# Substitutions in a minibinder against a DsbD N-terminal domain protein

The binder covers a surface made mostly of loops on a bacterial protein containing a thiol:disulfide interchange protein DsbD N-terminal domain. One loop presents isoleucines among exposed backbone groups, another carries a pair of cysteines, and a third offers a leucine just before a strand.

Target sequence: MKQVFFSLALLITVATAQAQAANPVSWAFSSKKISGNVYEVKMTATMQNGWHLYAQTQPKDAIAIPTTFEFAKNPLVQYDGKVKETGKLEKFVDNDLGVSANQYSKQVVFTQKVVLKGKAASNVSGNVTYQTCDDKKCLPPKTVSFNVALK

Starting binder, 71 residues: GKSHGEIVYEEFKKKGSEKEKIKLLLERVRNINSDYTDDDFELIEKTIKQLPNQKVRDRLLGKLEEAREAQ

Structure prediction before any mutation:
Amino acid sequence: MKQVFFSLALLITVATAQAQAANPVSWAFSSKKISGNVYEVKMTATMQNGWHLYAQTQPKDAIAIPTTFEFAKNPLVQYDGKVKETGKLEKFVDNDLGVSANQYSKQVVFTQKVVLKGKAASNVSGNVTYQTCDDKKCLPPKTVSFNVALK
Amino acid sequence: GKSHGEIVYEEFKKKGSEKEKIKLLLERVRNINSDYTDDDFELIEKTIKQLPNQKVRDRLLGKLEEAREAQ
Repeated sequence: MKQVFFSLALLITVATAQAQAANPVSWAFSSKKISGNVYEVKMTATMQNGWHLYAQTQPKDAIAIPTTFEFAKNPLVQYDGKVKETGKLEKFVDNDLGVSANQYSKQVVFTQKVVLKGKAASNVSGNVTYQTCDDKKCLPPKTVSFNVALK
Repeated sequence: GKSHGEIVYEEFKKKGSEKEKIKLLLERVRNINSDYTDDDFELIEKTIKQLPNQKVRDRLLGKLEEAREAQ
């Protein structure tokens, strides 16, 4: 698995180096104490003009790759509910091709409520996998890791 | 018989429109299971690359890669 992943990562790196001019999506990660032992982890995607990112939920027949979050297990942290989205949702449809997508332009904020157990300081870590496209093309899917202190 | 990749390619050739071809490929990629070999993935990739719309190809190739990594 790891050796196969290393070989696949090398191939992906060669393709992305040849095809990529710029990285059109930037991510920011932070947390905020809401009350007591409850925190909100904030994961913000900002897209260059003309580029879009896909919502976590897509129509069943959509070909768009949804944005997905995976949180690492942490015995000090309980994940409360699902990741919420804040942004201007755009519903794209192309009837000639029979494709649709739920997407965001400019910026979308994803938030996860978490409960810190006990009094010890801790972190929320994980990754986000996403694909970004403009009107003509998509870049290969990417995974970005994050580690956010709960403070 | 025929491999999974060969079956997908033969079904693809029978579709009369780009819309029908896209629908087929999406369904087949979503239903990839552990029986699929590297040769199957390569043939499905070649089949996707015959679609004329770049954004559609890029999305389907991305889904194919996700299915491959899930093996």

Binder helix 2 lies against target Leu97 and Gly98 and the stretch from Lys60 to Ile63. Helix 4 also meets target Ile63, along with Ile65, His52, Tyr54 and the loop from Cys133 to Cys138. All structures and outcomes here come from computation, with no affinity measured. Each variant is made from and compared with the incumbent, the best design so far.

## 1. Lys19Leu

Lys19Leu makes the modelled interaction much weaker. In the starting design, this helix 2 lysine rests against target Leu97 and Gly98. The variant cannot be placed reliably on the target, so its contacts offer no explanation.

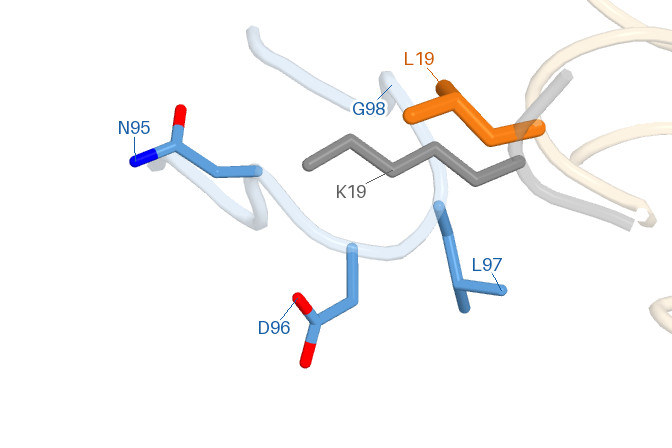
Lys19Leu is shown with the old side chain in gray, the new one in orange and target Asn95 through Gly98 in blue. Here and below, any dashes link polar atoms that lie close in one sampled model; only those that persist from model to model count as bonds in the text.

## 2. Gln54Trp

With Gln54Trp, the predicted interaction weakens sharply. Binder Gln54, on helix 4, lies against target Lys137. A bulky indole may fit poorly beside this charged loop, although no dependable pose is available to check that.

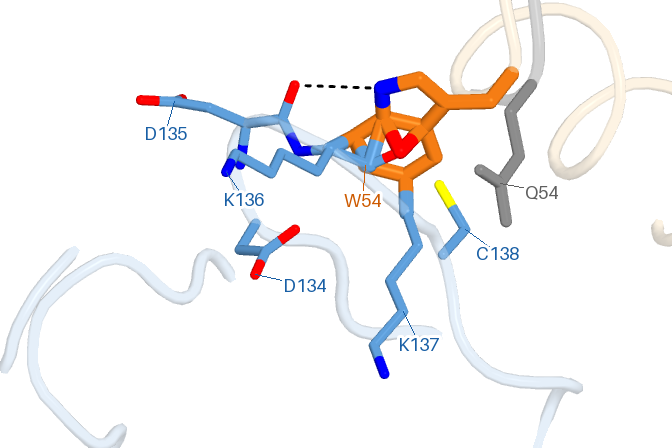
Gln54Trp is shown beside target Asp134 through Cys138.

## 3. Ile22Ala

Ile22Ala gives a far weaker modelled interaction, leaving the starting design as the incumbent. Binder Ile22 makes a hydrophobic contact with target Leu97. Alanine is probably too short to preserve it, but the variant's placement is uncertain.

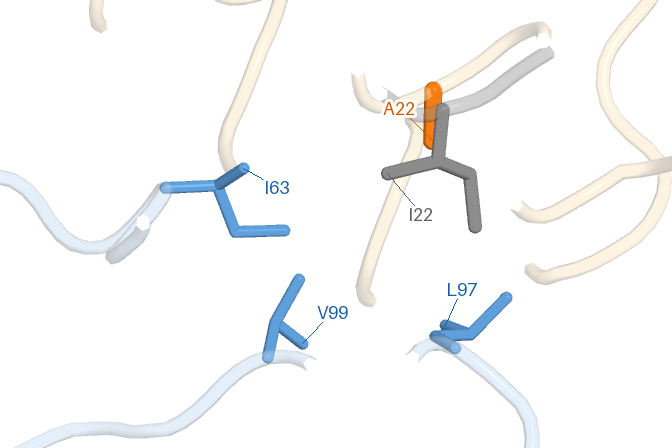
Ile22Ala appears with target Ile63, Leu97 and Val99.

## 4. Leu26Asn

Leu26Asn makes the modelled interaction much stronger and is carried forward. On helix 2, leucine sits against target Asp61 and Ile63. Asparagine keeps the Ile63 contact and hydrogen bonds to the backbone of target Asp61 and Ala62.

Nearby, binder Arg30 loses its bonds to the target backbone at Lys60 and Ala62, while binder Lys63 switches its backbone partner from target Ala64 to Ala62. A small amide may suit this exposed backbone better than leucine does, though the rearrangement makes it hard to credit any particular bond.

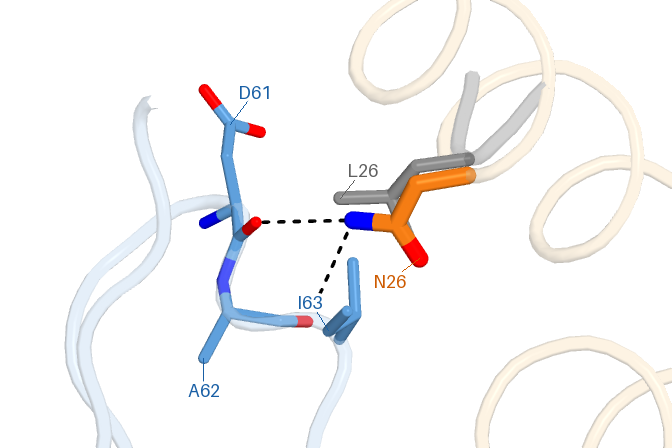
Leu26Asn is shown next to target Asp61, Ala62 and Ile63.

## 5. Lys19Leu

Repeated alongside binder Asn26, Lys19Leu again greatly weakens the predicted interaction. The lysine contacts target Leu97 and Gly98, whereas the leucine variant has no trustworthy pose. The repetition suggests that lysine's reach or charged tip matters, even beside a hydrophobic residue.

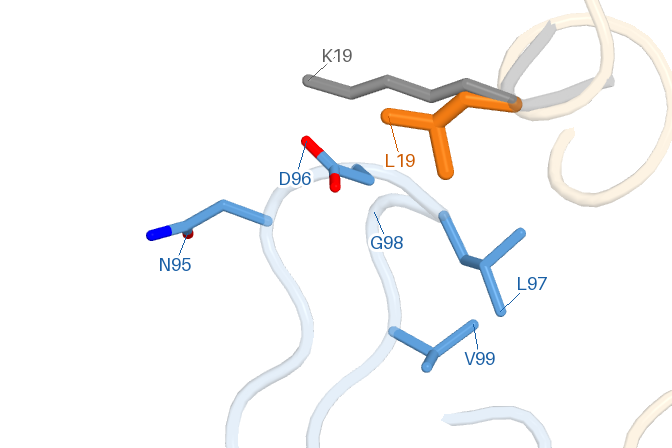
The Lys19Leu variant is laid onto the earlier design's pose, near target Asn95 through Val99.

## 6. Ile22Val

The modelled interaction gets weaker with Ile22Val. In the incumbent, binder Ile22 touches both target Ile63 and Leu97, while valine only grazes these and Val99. Binder Lys19, Arg30 and Arg59 gain hydrogen bonds to the target backbone, but binder Val56 loses target Ile63 and binder Arg59 loses target Cys133. Together with the alanine result, this suggests that position 22 needs enough hydrophobic bulk to reach the target.

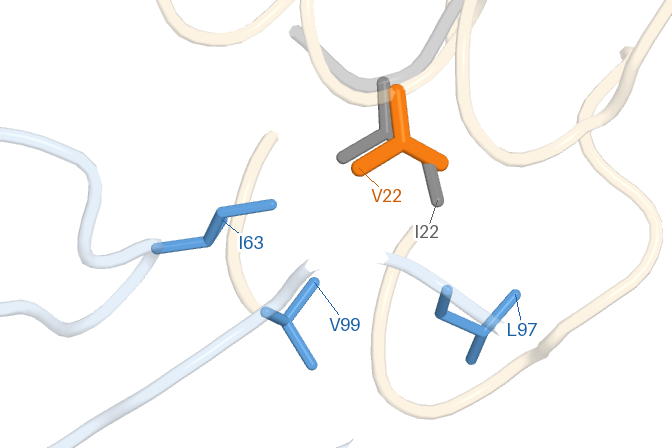
Ile22Val appears with target Ile63, Leu97 and Val99.

## 7. Asp58Thr

Asp58Thr leaves the computed interaction much weaker. Binder Asp58, on helix 4, lies against target Cys138 and hydrogen bonds to its backbone. Neutral, branched threonine may be unable to reproduce that geometry, but the prediction settles on no reliable arrangement.

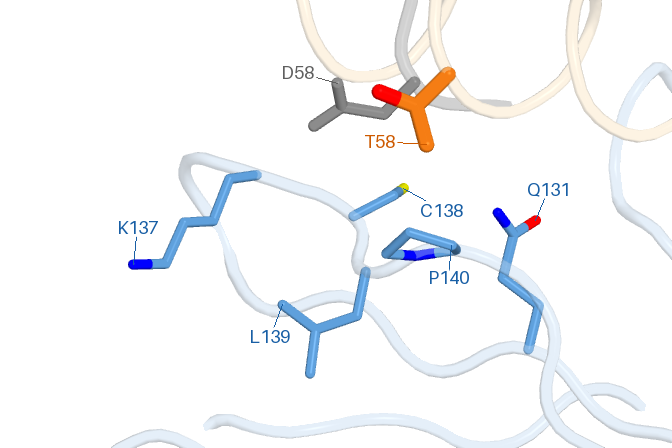
Asp58Thr is shown with target Gln131 and Lys137 through Pro140.

## 8. Lys19Thr

Lys19Thr weakens the modelled interaction. Threonine retains the contact with target Leu97 and hydrogen bonds to the backbone of Asp96 and Leu97, but loses lysine's contact with Gly98. The new bonds apparently do not make up for a long, positively charged side chain.

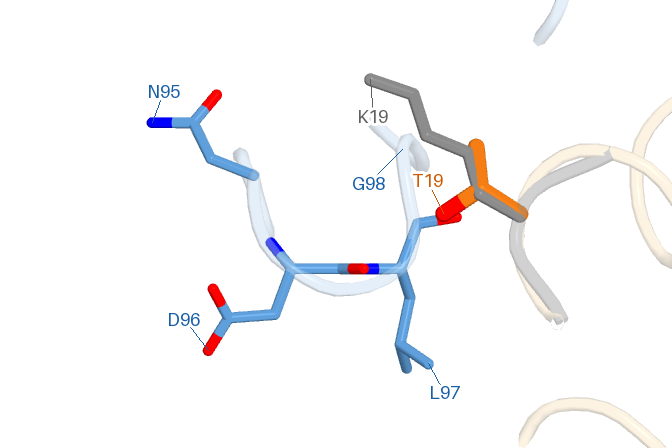
Lys19Thr is shown beside target Asn95 through Gly98.

## 9. Lys55Tyr

A far weaker predicted interaction follows from Lys55Tyr. Binder Lys55 hydrogen bonds to target His52 and the Asp134 backbone, and nestles against Cys133, Lys136 and Cys138. Its own backbone also bonds to that of target Lys136. The variant has no well-defined placement, and a rigid aromatic ring seems a poor replacement for a flexible amine in this network.

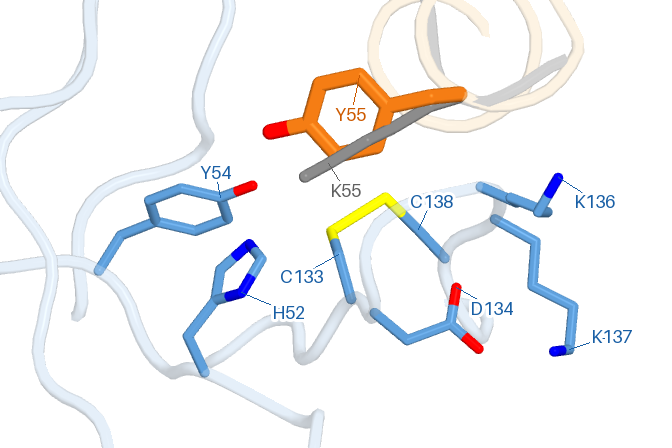
The Lys55Tyr variant is laid onto the earlier design's pose, with target residues including His52, Cys133, Asp134, Lys136 and Cys138.

## 10. Asn26Tyr

Asn26Tyr makes the modelled interaction much weaker. The binder adopts a different pose, in which tyrosine meets target Ile63, Leu97 and Val99, and asparagine's bonds to the Asp61 and Ala62 backbone are gone. The ring may be too bulky for the original arrangement.

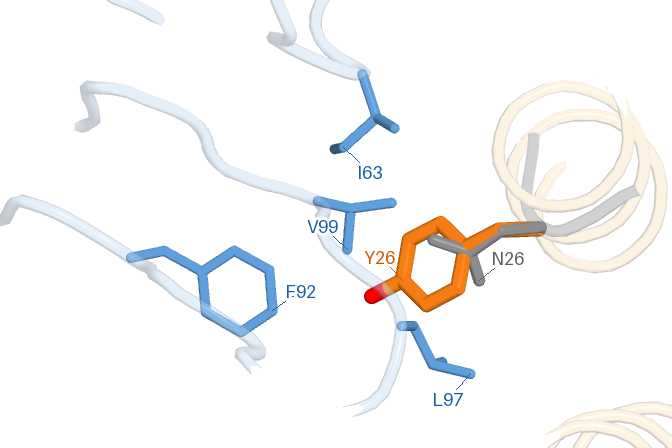
Asn26Tyr is shown with the old binder laid onto the new pose, near target Ile63, Phe92, Leu97 and Val99.

## 11. Asn26Arg

With Asn26Arg, the modelled interaction gets stronger, and this variant becomes the incumbent. Arginine lies along target Asp61 and Ile63 without asparagine's hydrogen bonds, so those bonds appear dispensable. No salt bridge from Arg26 to target Asp61 is seen.

Binder Lys19 and Arg30 gain bonds to the backbone of target Asn95 and Lys60, respectively, and binder Arg59 reaches target Ala64. Binder Lys63 loses its bond to target Ala62. The benefit may lie in these surrounding adjustments.

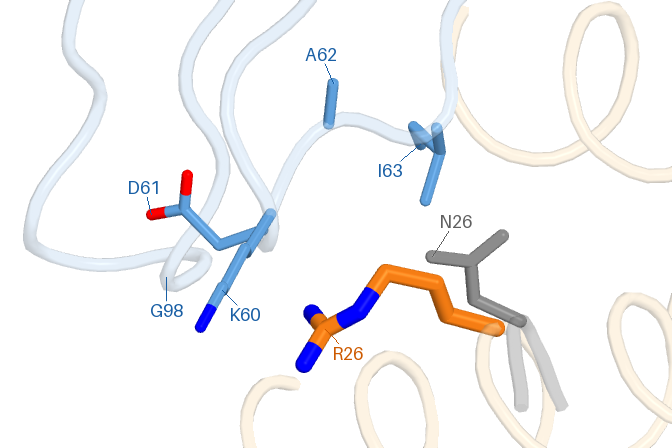
Asn26Arg appears with target Lys60 through Ile63 and Gly98.

## 12. Lys63Arg

Lys63Arg leaves the predicted interaction essentially unchanged and is not retained. Binder Lys63, on helix 4, touches target Ile63 and Ile65 and bonds to the Ala64 backbone. Arginine preserves these contacts, adding packing against target Ala64 and a bond to the Ile63 backbone. The backbone of binder Asp58 also bonds to target Gln131. These additions bring no clear advantage.

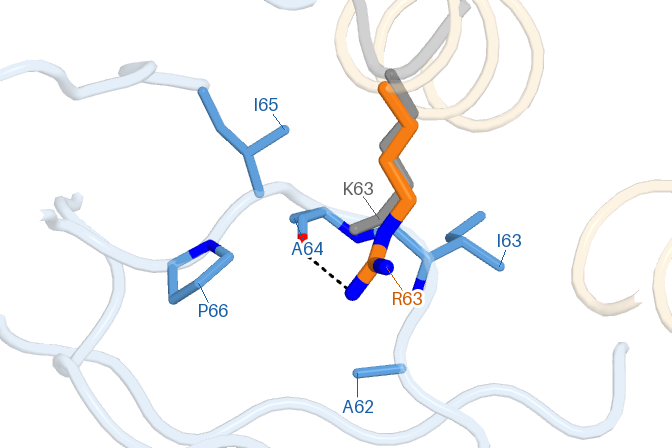
Binder Lys63Arg is shown beside target Ala62 through Pro66.

## 13. Asp58Glu

The computed interaction weakens with Asp58Glu. Glutamate keeps the packing and hydrogen bond at target Cys138, touches Lys137, and bonds through its own backbone to Gln131. The contacts do not explain the decline, though a longer side chain may be more costly to hold in place.

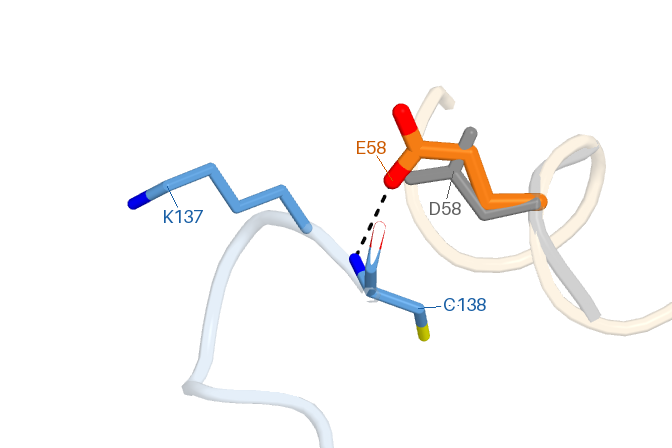
Asp58Glu appears with target Lys137 and Cys138.

## 14. Glu66Leu

Glu66Leu strengthens the modelled interaction and joins Arg26 in the incumbent. Glutamate at this helix 4 position touches only target Ile65, whereas leucine also reaches Thr129 and Pro141. This largely nonpolar patch plausibly prefers a hydrocarbon to a carboxylate. Elsewhere, the backbone of binder Asp58 gains a bond to target Gln131, and binder Lys55 loses contact with target Lys137.

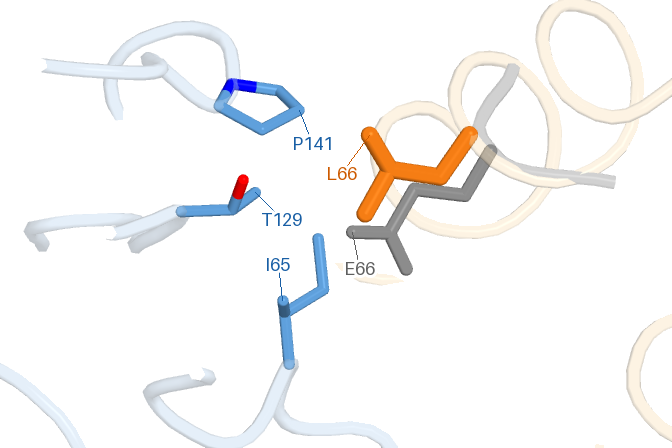
Glu66Leu is shown with target Ile65, Thr129 and Pro141.

## 15. Arg26Val

After Arg26Val, the modelled interaction is about the same, so arginine stays. Both side chains rest against target Asp61 and Ile63. Binder Arg30 trades its bond to the target Lys60 backbone for a salt bridge with Asp61. A positive charge at position 26 therefore seems unnecessary.

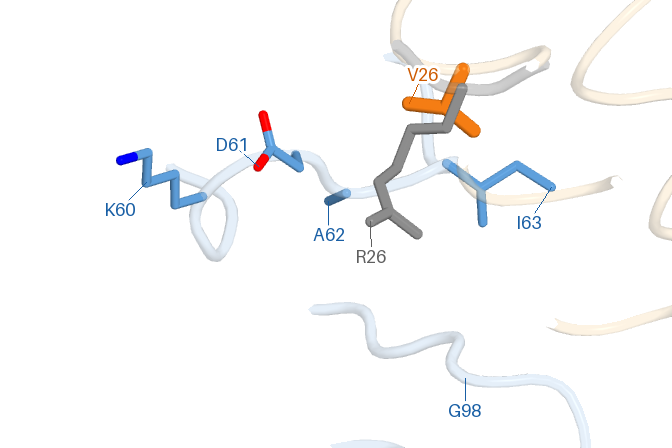
Arg26Val appears with target Lys60 through Ile63 and Gly98.

## 16. Val56Arg

Val56Arg yields a weaker predicted interaction, and the incumbent stands. Arginine keeps this helix 4 position in contact with target Ile63 and adds a salt bridge to Asp94. However, binder Lys19 loses its bond to the target Asn95 backbone and its contact with Gly98. That disturbance may outweigh the new charge pair.

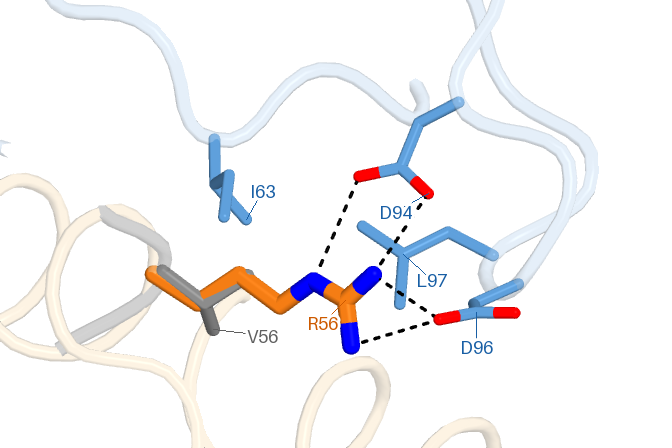
Val56Arg is shown with target Ile63, Asp94, Asp96 and Leu97.

## The final design

The best design of the series is the starting binder with Leu26Arg + Glu66Leu. Its modelled interaction is much stronger than the start's, and its interface is predicted with confidence.

Final sequence: GKSHGEIVYEEFKKKGSEKEKIKLLRERVRNINSDYTDDDFELIEKTIKQLPNQKVRDRLLGKLELAREAQ

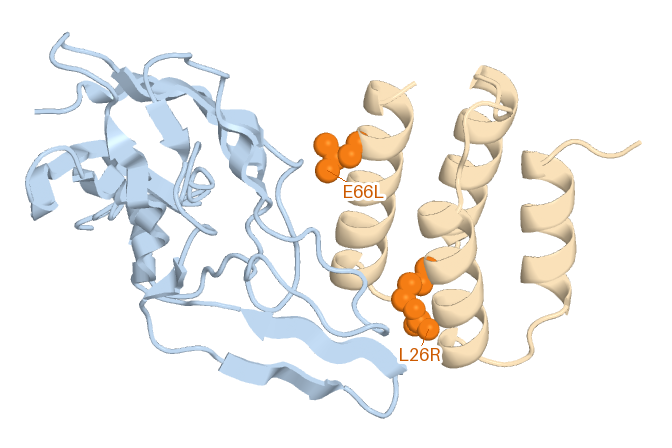
The whole final complex shows the target in pale blue and the binder in pale orange, with the Leu26Arg + Glu66Leu side chains as orange spheres.

## What this target wants from a binder

On binder helix 2, the predictions favor a long, charged lysine at 19 and a full-sized isoleucine at 22, both beside target Leu97. At binder position 26, facing target Asp61 and Ile63, arginine and valine do about equally well. Asparagine trails arginine, and leucine and tyrosine fall far behind, so no simple rule of size or polarity applies.

On helix 4, the predictions favor Lys55 for its polar network and the short acidic Asp58 against the target's cysteine loop. They also favor compact Val56 beside target Ile63, lysine or arginine at binder position 63, and hydrophobic Leu66 against target Ile65, Thr129 and Pro141. Binder Arg30 and Arg59 contact the target too, but remain untested.

On this computed evidence, the binder changes to avoid are large aromatics at 26, 54 and 55, shorter side chains at 22, leucine or threonine at 19, threonine or glutamate at 58, and arginine at 56.